Designing an antibody Fv against a Bacteroides DUF3791 protein

Our target is a DUF3791 domain-containing protein from Bacteroides.

Target sequence: MEQFSDNEIRYAVNSIAKDIITRLVEVEGLSILEAMRLFIQSETFAKLQNVKTGLVFQSYLYIYSFLENEMKKGISE

Starting binder, with VH and VL each numbered sequentially: VH: EVQLVESGGGLVQPGGSLRLSCAASGFTSKYFATHWVRQAPGKGLEWVAATSPFLGYTTYADSVKGRFTISADTSKNTAYLQMNSLRAEDTAVYYCARSPLLARFKIEYWGQGTLVTVSS VL: DIQMTQSPSSLSASVGDRVTITCRASQSVDNFLAWYQQKPGKAPKLLIYSATTLQSGVPSRFSGSRSGTDFTLTISSLQPEDFATYYCQQGKSGYTFGQGTKVEIK

The predicted pose of the binder on its target:
Amino acid sequence: MEQFSDNEIRYAVNSIAKDIITRLVEVEGLSILEAMRLFIQSETFAKLQNVKTGLVFQSYLYIYSFLENEMKKGISE
Amino acid sequence: EVQLVESGGGLVQPGGSLRLSCAASGFTSKYFATHWVRQAPGKGLEWVAATSPFLGYTTYADSVKGRFTISADTSKNTAYLQMNSLRAEDTAVYYCARSPLLARFKIEYWGQGTLVTVSS
Amino acid sequence: DIQMTQSPSSLSASVGDRVTITCRASQSVDNFLAWYQQKPGKAPKLLIYSATTLQSGVPSRFSGSRSGTDFTLTISSLQPEDFATYYCQQGKSGYTFGQGTKVEIK
């Protein structure tokens, strides 16, 4: 039976979070604290933590695209 | 047709106080930082303060720490700059501006400014 | 604090000239550098961000480049509406503007 434990899921979430936070710092110019606060408070992070969404099984760049869309919602066109 | 409109500028004596407002319209995103940037007559731009309601984060330039307080009322889509213990060197046009959180370094939207004059 | 040293402080140019303005950061700011145009009595307008990326709606005669901590704004063929003051701004650590470069009609 292929099934991931809660610890394995938590490890995967933390690994993806590290990659996303690093990208926010290196590409978007946020400080570490700003990047952590932005991501942890995001709907994208909530979805990442919910294994039913399947995001934890995707690449961090795919998940980052969800964050980009979330942060652009409601920006004036 | 987004717009930032500053108000509350005027003449004030040294040591006095003034509160600036920045009303935003046409913005629907909560994912922004609001900045105050000032420009003394005939001089360059100086960043003053920023607040990010989504992040719960405020920062100040050293020249204004302890005297100025930036705040926001998200229900009114309005930011404020409370200026206390004003000095002659605080005389400037004060701009309200916004940057997206996913590129906070670029200050993309600007108001037209409000003049603050600190003079005896 | 990161200091931004902008040069020249002013220049005179004719319509059609190629104009270059430089900024030097006192330490690395990565690509977190923006360029602004300001006309008298008006708010600054964003031209370039991430050192080289043209803001939407800005004419393609404006370009930005980076070499280490040295940044350049280039106007390939100066137009009458480009006579203004230009500022660089770093956003790596805090927010610091250069002193400005006034571009005047020769």

Every structure and binding effect here is predicted by computation, and none is measured.

Trial 1. We begin with VH Ser29Trp and Phe54Tyr. The serine lies against target Gly74 and Ile75, the phenylalanine against target Leu38 and Gln41. Predicted binding moves in neither direction, so the starting design remains the incumbent. The tyrosine adds a hydrogen bond to the backbone of target Leu38, but the tryptophan finds no lasting partner. Gain and loss may cancel.

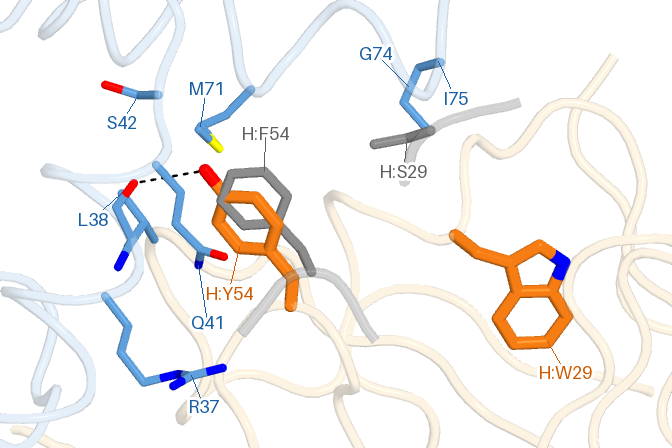
VH Phe54Tyr and Ser29Trp, with old side chains gray, new ones orange, and target residues, including Leu38, Gln41 and Gly74, blue. These views use one predicted model apiece and draw its polar contacts as dashes; the discussion ignores those that don't recur across predictions.

Trial 2. Next come VH Tyr31Val and Phe105Met. The tyrosine hydrogen-bonds to target Glu70 and touches Met71, while the phenylalanine rests on target Glu28. The computed verdict is that binding worsens. No reliable pose emerges, so contacts cannot tell us which ring is missed.

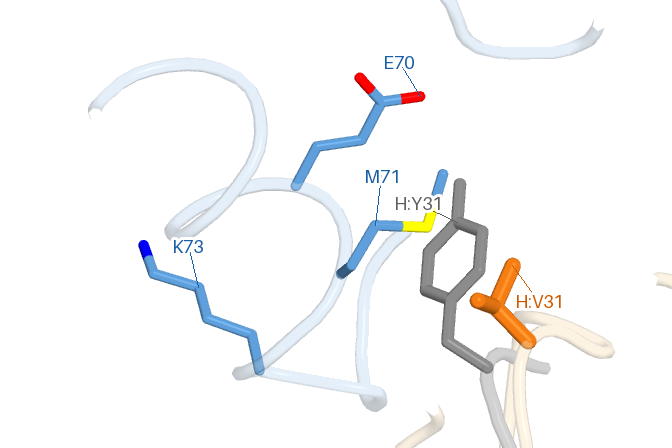
VH Tyr31Val beside target Glu70, Met71 and Lys73.

Trial 3. VH Leu55Asn and Leu102Gln replace two leucines, the first against target Glu34, Arg37 and Leu38, the second against target Glu28, Glu68 and Met71. The interaction is predicted to be strongly disfavored. The binder's placement becomes uncertain; plausibly, at least one site needs a hydrophobic surface that an amide cannot supply.

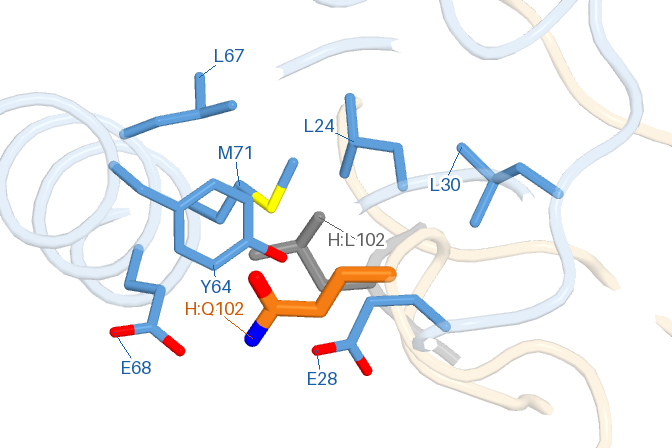
VH Leu102Gln among target Leu24, Glu28, Glu68 and Met71.

Trial 4. VH Phe54Gly and Leu55His alter neighbors that together cover target Glu34, Arg37, Leu38 and Gln41. These swaps are expected to make the binder far less potent than the incumbent. There is no dependable structure to read, but removing a ring and making its neighbor more polar probably leaves this helix poorly covered.

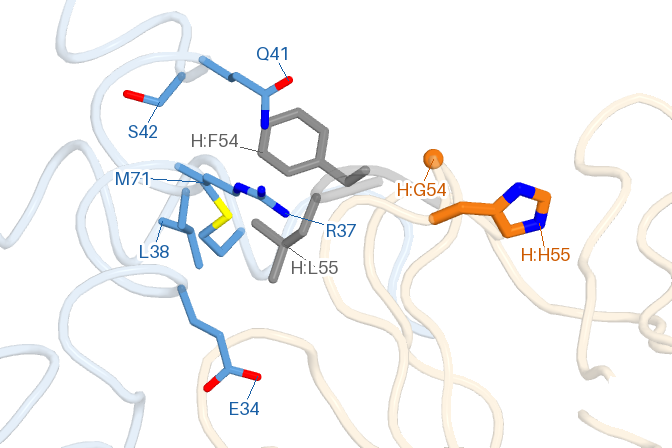
VH Phe54Gly and Leu55His, laid onto the earlier design's pose, with target Glu34, Arg37, Leu38 and Gln41.

Trial 5. Now we pair VH Phe54Tyr with Ala103Lys. The phenylalanine sits on target Leu38 and Gln41, and the alanine only grazes target Glu28. Modelled binding improves, and both swaps carry forward. The tyrosine keeps its packing and hydrogen-bonds to the backbone of target Leu38 and Ser42, while the lysine forms a salt bridge and a backbone hydrogen bond with target Glu28. Either set of polar contacts could explain the gain.

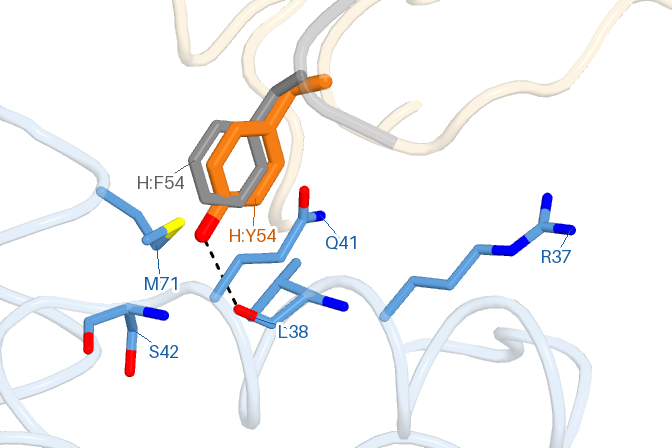
VH Phe54Tyr beside target Leu38, Gln41 and Ser42.

Trial 6. Consider VH Ser29Asn and Tyr57Thr. The serine touches target Gly74, and the tyrosine now just brushes target Glu34. The variant is predicted to bind more strongly than the incumbent, and replaces it. The asparagine hydrogen-bonds to the backbone of target Lys73 and lies along Lys73 to Ile75; the threonine settles against target Glu34. A short amide may suit this loop's exposed backbone, though either swap could be responsible.

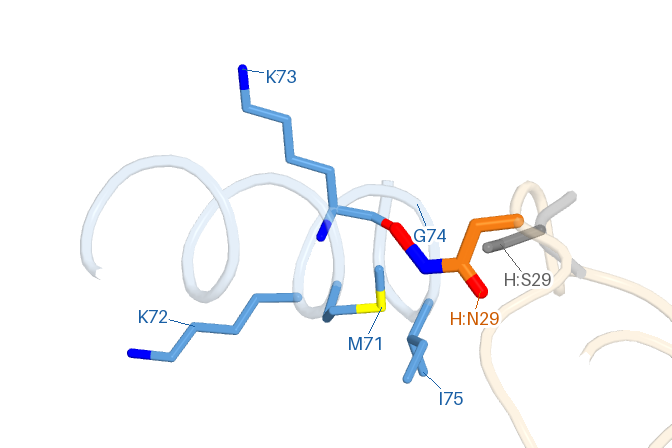
VH Ser29Asn alongside target Lys73, Gly74 and Ile75.

Trial 7. We try VH Tyr54Gln and Leu101Met. Both old residues touch target Leu38, and the tyrosine bonds to the target backbone there and at Ser42. The predicted direction for binding is downward. Methionine preserves the leucine's contact, but glutamine offers only a hydrogen bond to target Gln41, and the hold on target Glu28 loosens. Those losses together may explain the decline.

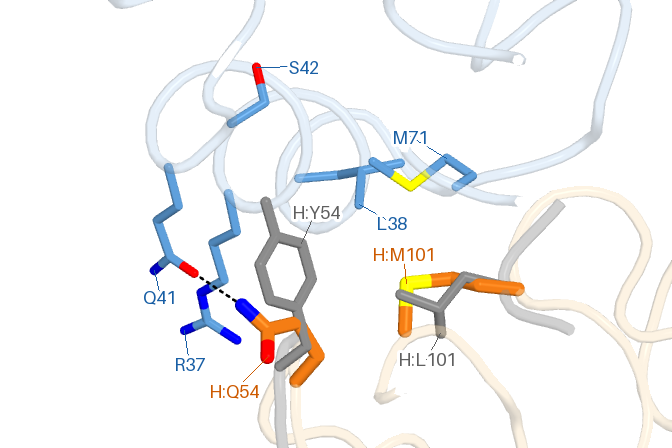
VH Tyr54Gln and Leu101Met near target Leu38, Gln41 and Ser42.

Trial 8. VH Tyr31Ile and Tyr54Val exchange one ring touching target Glu70 and Met71, and another touching target Leu38, Gln41, Ser42 and Met71. The computed verdict is much worse binding, with no trustworthy pose. Neither branched side chain can hydrogen-bond or reach as far as tyrosine, which may be the difficulty.

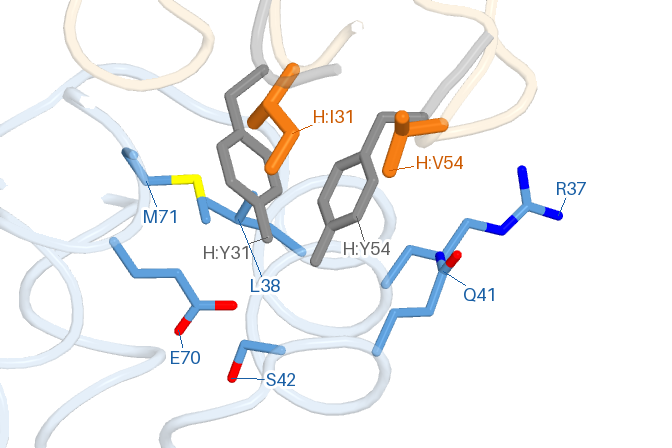
VH Tyr54Val and Tyr31Ile with target Leu38, Gln41, Glu70 and Met71.

Trial 9. Here we have VH Arg104Lys and VL Thr52Ser. The arginine makes a salt bridge to target Glu34, while the threonine has no regular partner. The modelled interaction is essentially unaffected, and the incumbent stays. Lysine keeps the bridge and touches target Leu30; serine remains unengaged. Either positive side chain seems to serve.

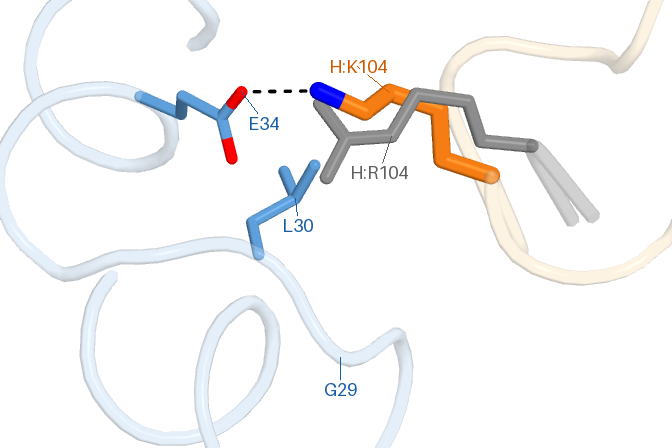
VH Arg104Lys near target Gly29, Leu30 and Glu34.

Trial 10. Take VH Gly26Tyr and Leu102Thr. The glycine skims target Gly74, and the leucine nestles among target Glu28, Glu68 and Met71. The pair is predicted to leave the binder far less potent. The tyrosine makes no stable contact, the threonine only grazes its surroundings, and hydrogen bonds to the backbone of target Leu38, Lys73 and Gly74 disappear. Threonine is probably too short to fill the leucine's place, though replacing glycine could also distort its loop.

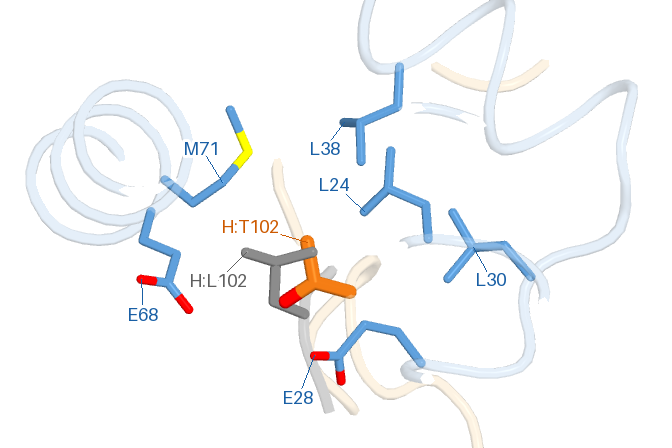
VH Leu102Thr among target Leu24, Glu28, Leu30, Leu38 and Met71.

Trial 11. VH Tyr31Asn comes with Arg104Lys. The tyrosine engages target Glu70 and Met71, and the arginine pairs with target Glu34. Predicted binding holds, and we keep the incumbent. The asparagine hydrogen-bonds to the backbone of target Met71 and touches Gly74, while lysine retains the salt bridge. Unlike valine or isoleucine, asparagine offers a substitute side-chain hydrogen bond, perhaps making the ring dispensable.

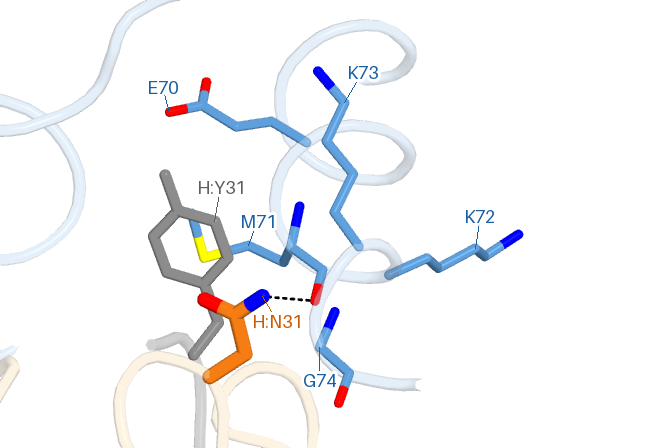
VH Tyr31Asn beside target Glu70, Met71 and Gly74.

Trial 12. We turn to VH Thr28Lys and Pro100Lys. The threonine bonds to target Gly74 through both backbone and side chain; the proline has no consistent contact. The variant is computed to bind more strongly and becomes the incumbent. VH Lys28 keeps the backbone bond, while VH Lys100 reaches target Ile75 and forms a salt bridge with Glu77. That reach is a likely contributor, although neither swap is tested alone.

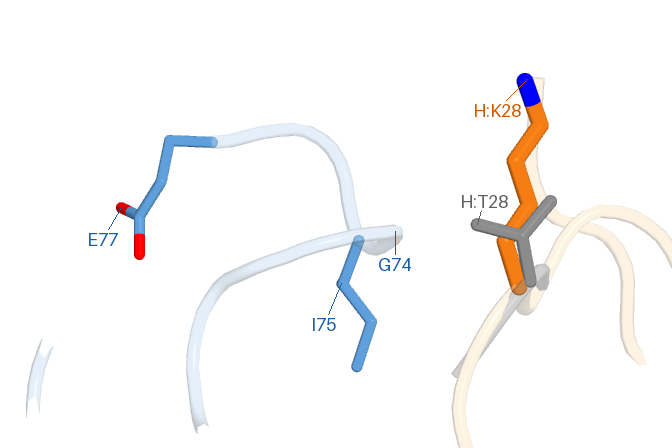
VH Thr28Lys with target Gly74, Ile75 and Glu77.

Trial 13. The swaps are VH Lys28Tyr and Leu102Arg. The lysine rests on target Gly74, the leucine on target Glu28, Glu68 and Met71. Predicted binding heads downward. Yet the arginine keeps those neighbors and forms salt bridges with both glutamates, while the tyrosine retains the backbone bond to target Gly74 but loses the packing. Partly burying a charge may cost more than the bridges repay.

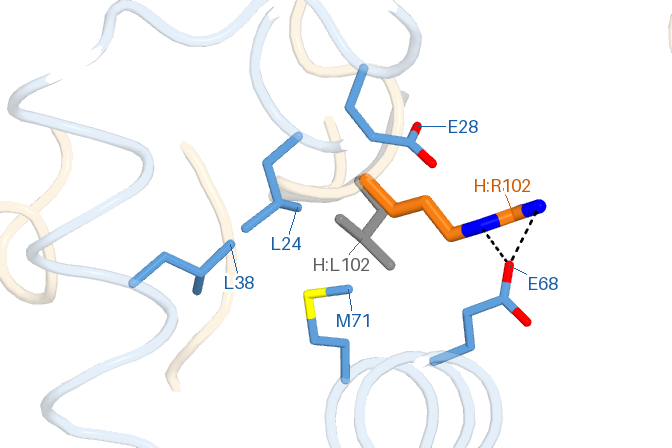
VH Leu102Arg among target Glu28, Glu68 and Met71.

Trial 14. Now VH Pro53Glu accompanies Arg104Lys. The proline has no settled target contact, and the arginine pairs with target Glu34. The computed verdict is steady binding, so neither swap is kept. The glutamate finds no partner, and lysine again keeps the bridge and touches target Leu30, consistent with charge being what matters there.

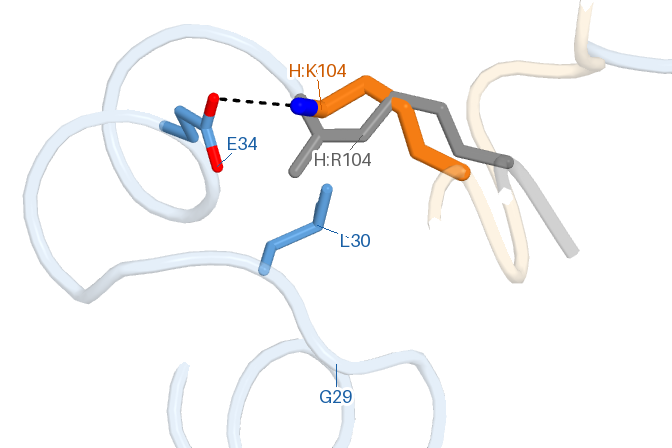
VH Arg104Lys beside target Leu30 and Glu34.

Trial 15. Look at VH Lys28His and Asn29Gln. The lysine bonds backbone to backbone with target Gly74; the asparagine bonds to the backbone of target Lys73 and touches Ile75. The interaction is expected to be heavily disfavored. Histidine preserves the lysine's contacts, but glutamine disengages, and VH Tyr31 loses target Glu70 and Met71. One extra methylene may put the amide out of register with the loop.

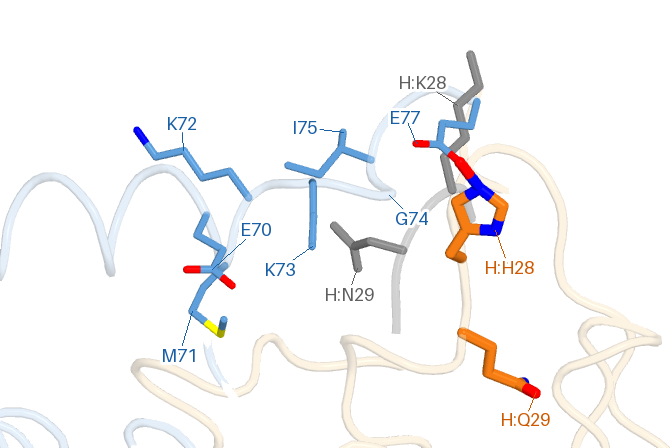
VH Lys28His and Asn29Gln with target Glu70, Lys73, Gly74 and Ile75.

Trial 16. VH Asn29Trp and Lys103His alter the asparagine bonded to target Lys73 and the lysine paired with target Glu28. They are predicted to render the binder far less potent. Tryptophan makes no lasting contact, and histidine, usually uncharged, keeps the backbone bond but loses the salt bridge. Tryptophan is tolerated in place of serine in trial 1, so the cost here probably reflects what asparagine, lysine or both supply.

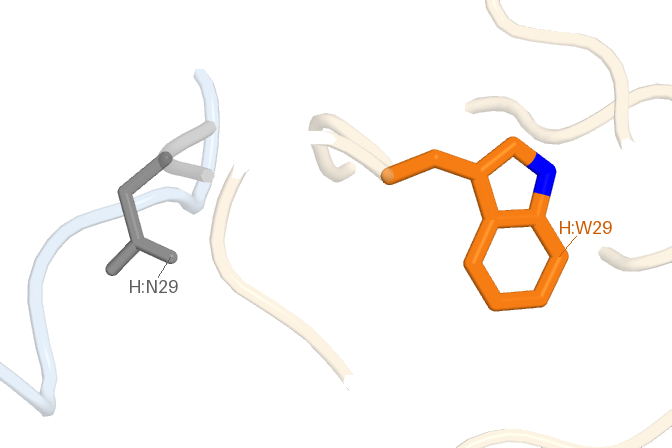
VH Asn29Trp, with the old binder laid onto the new pose and no target residue close enough to draw.

Trial 17. We try VH Tyr54Glu and Tyr109Thr. The first tyrosine engages target Leu38, Gln41 and Ser42, while the second brushes target Ile75 and Ser76. Modelled binding holds, and the incumbent stays. The glutamate merely skims target Arg37 and Gln41, and the threonine has no stable contact. Compensation may come from VH Asn29, newly bonded to the backbone of target Met71 and Lys72, and from VH Tyr31, now against target Leu38.

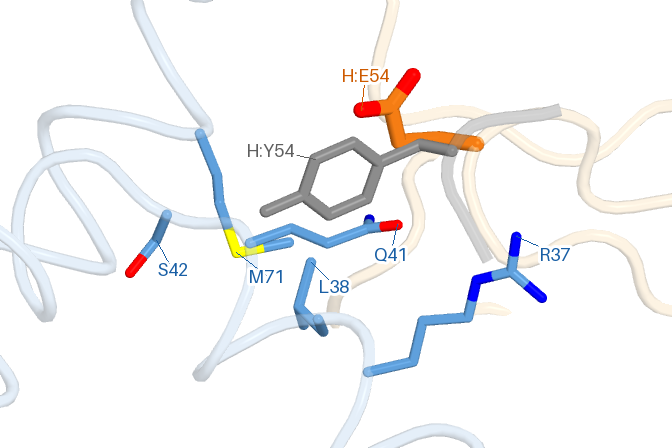
VH Tyr54Glu near target Arg37, Leu38 and Gln41.

Trial 18. VH Thr34Ser and Pro53Glu change two residues without persistent target contacts. The variant is predicted to bind more strongly than the incumbent, and both swaps are kept. Neither new residue engages the target, but VH Gly26 and Asn29 gain hydrogen bonds to the backbone of target Ser76 and Met71, respectively. The effect is presumably indirect, perhaps through loop shape. Since VH Pro53Glu brings no evident gain in trial 14, the serine or the combination may matter.

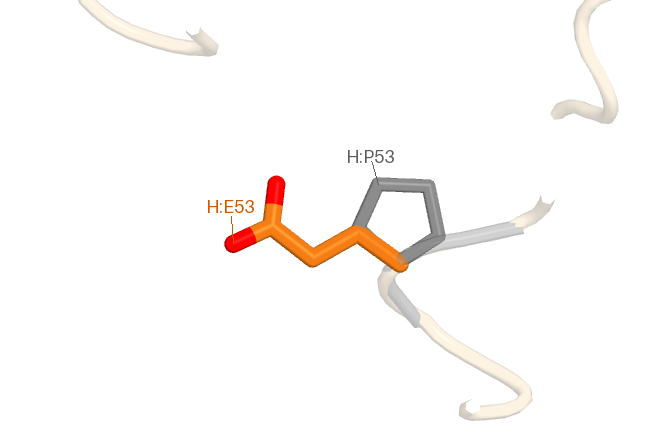
VH Pro53Glu, with no target residue close enough to draw.

This incumbent is our best design, with predicted binding far better than at the start. It carries VH Thr28Lys, Ser29Asn, Thr34Ser, Pro53Glu, Phe54Tyr, Tyr57Thr, Pro100Lys and Ala103Lys, with VL unchanged.

Final binder: VH: EVQLVESGGGLVQPGGSLRLSCAASGFKNKYFASHWVRQAPGKGLEWVAATSEYLGTTTYADSVKGRFTISADTSKNTAYLQMNSLRAEDTAVYYCARSKLLKRFKIEYWGQGTLVTVSS VL: DIQMTQSPSSLSASVGDRVTITCRASQSVDNFLAWYQQKPGKAPKLLIYSATTLQSGVPSRFSGSRSGTDFTLTISSLQPEDFATYYCQQGKSGYTFGQGTKVEIK

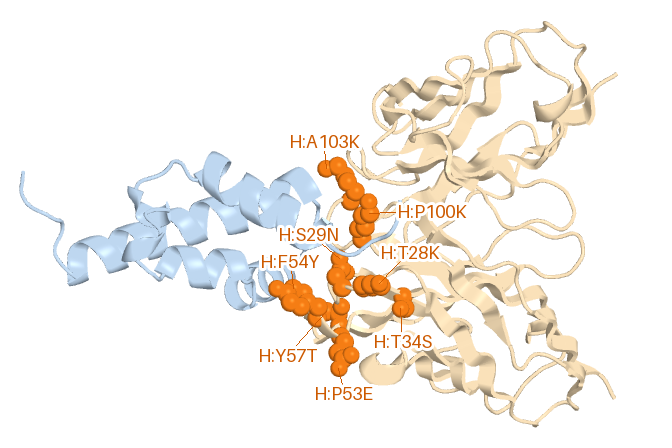
The whole final complex, with the target pale blue, the binder pale orange, and side chains that differ from the start as orange spheres.

So what does this target want? Because the swaps come in pairs, each preference is an inference. The predictions favor leucine at VH 102, against target Glu28, Glu68 and Met71, with positive side chains beside it: lysine at VH 103 for target Glu28, and arginine or lysine at VH 104 for target Glu34. VH Leu55 and Leu101 cover target Leu38, and VL Phe32 covers target Val27 to Gly29. Tyrosine at VH 54 both packs and hydrogen-bonds, although glutamate is tolerated in one pairing.

Along the target's C-terminal end, the predictions favor a backbone bond from VH 28, a short amide at VH 29, a hydrogen-bonding tyrosine or asparagine at VH 31, and lysine at VH 100. They argue against polar or charged replacements for VH Leu102, enlarging VH Asn29, valine or isoleucine at VH 31, and stripping the hydrophobic side chains from VH 54 and 55 together.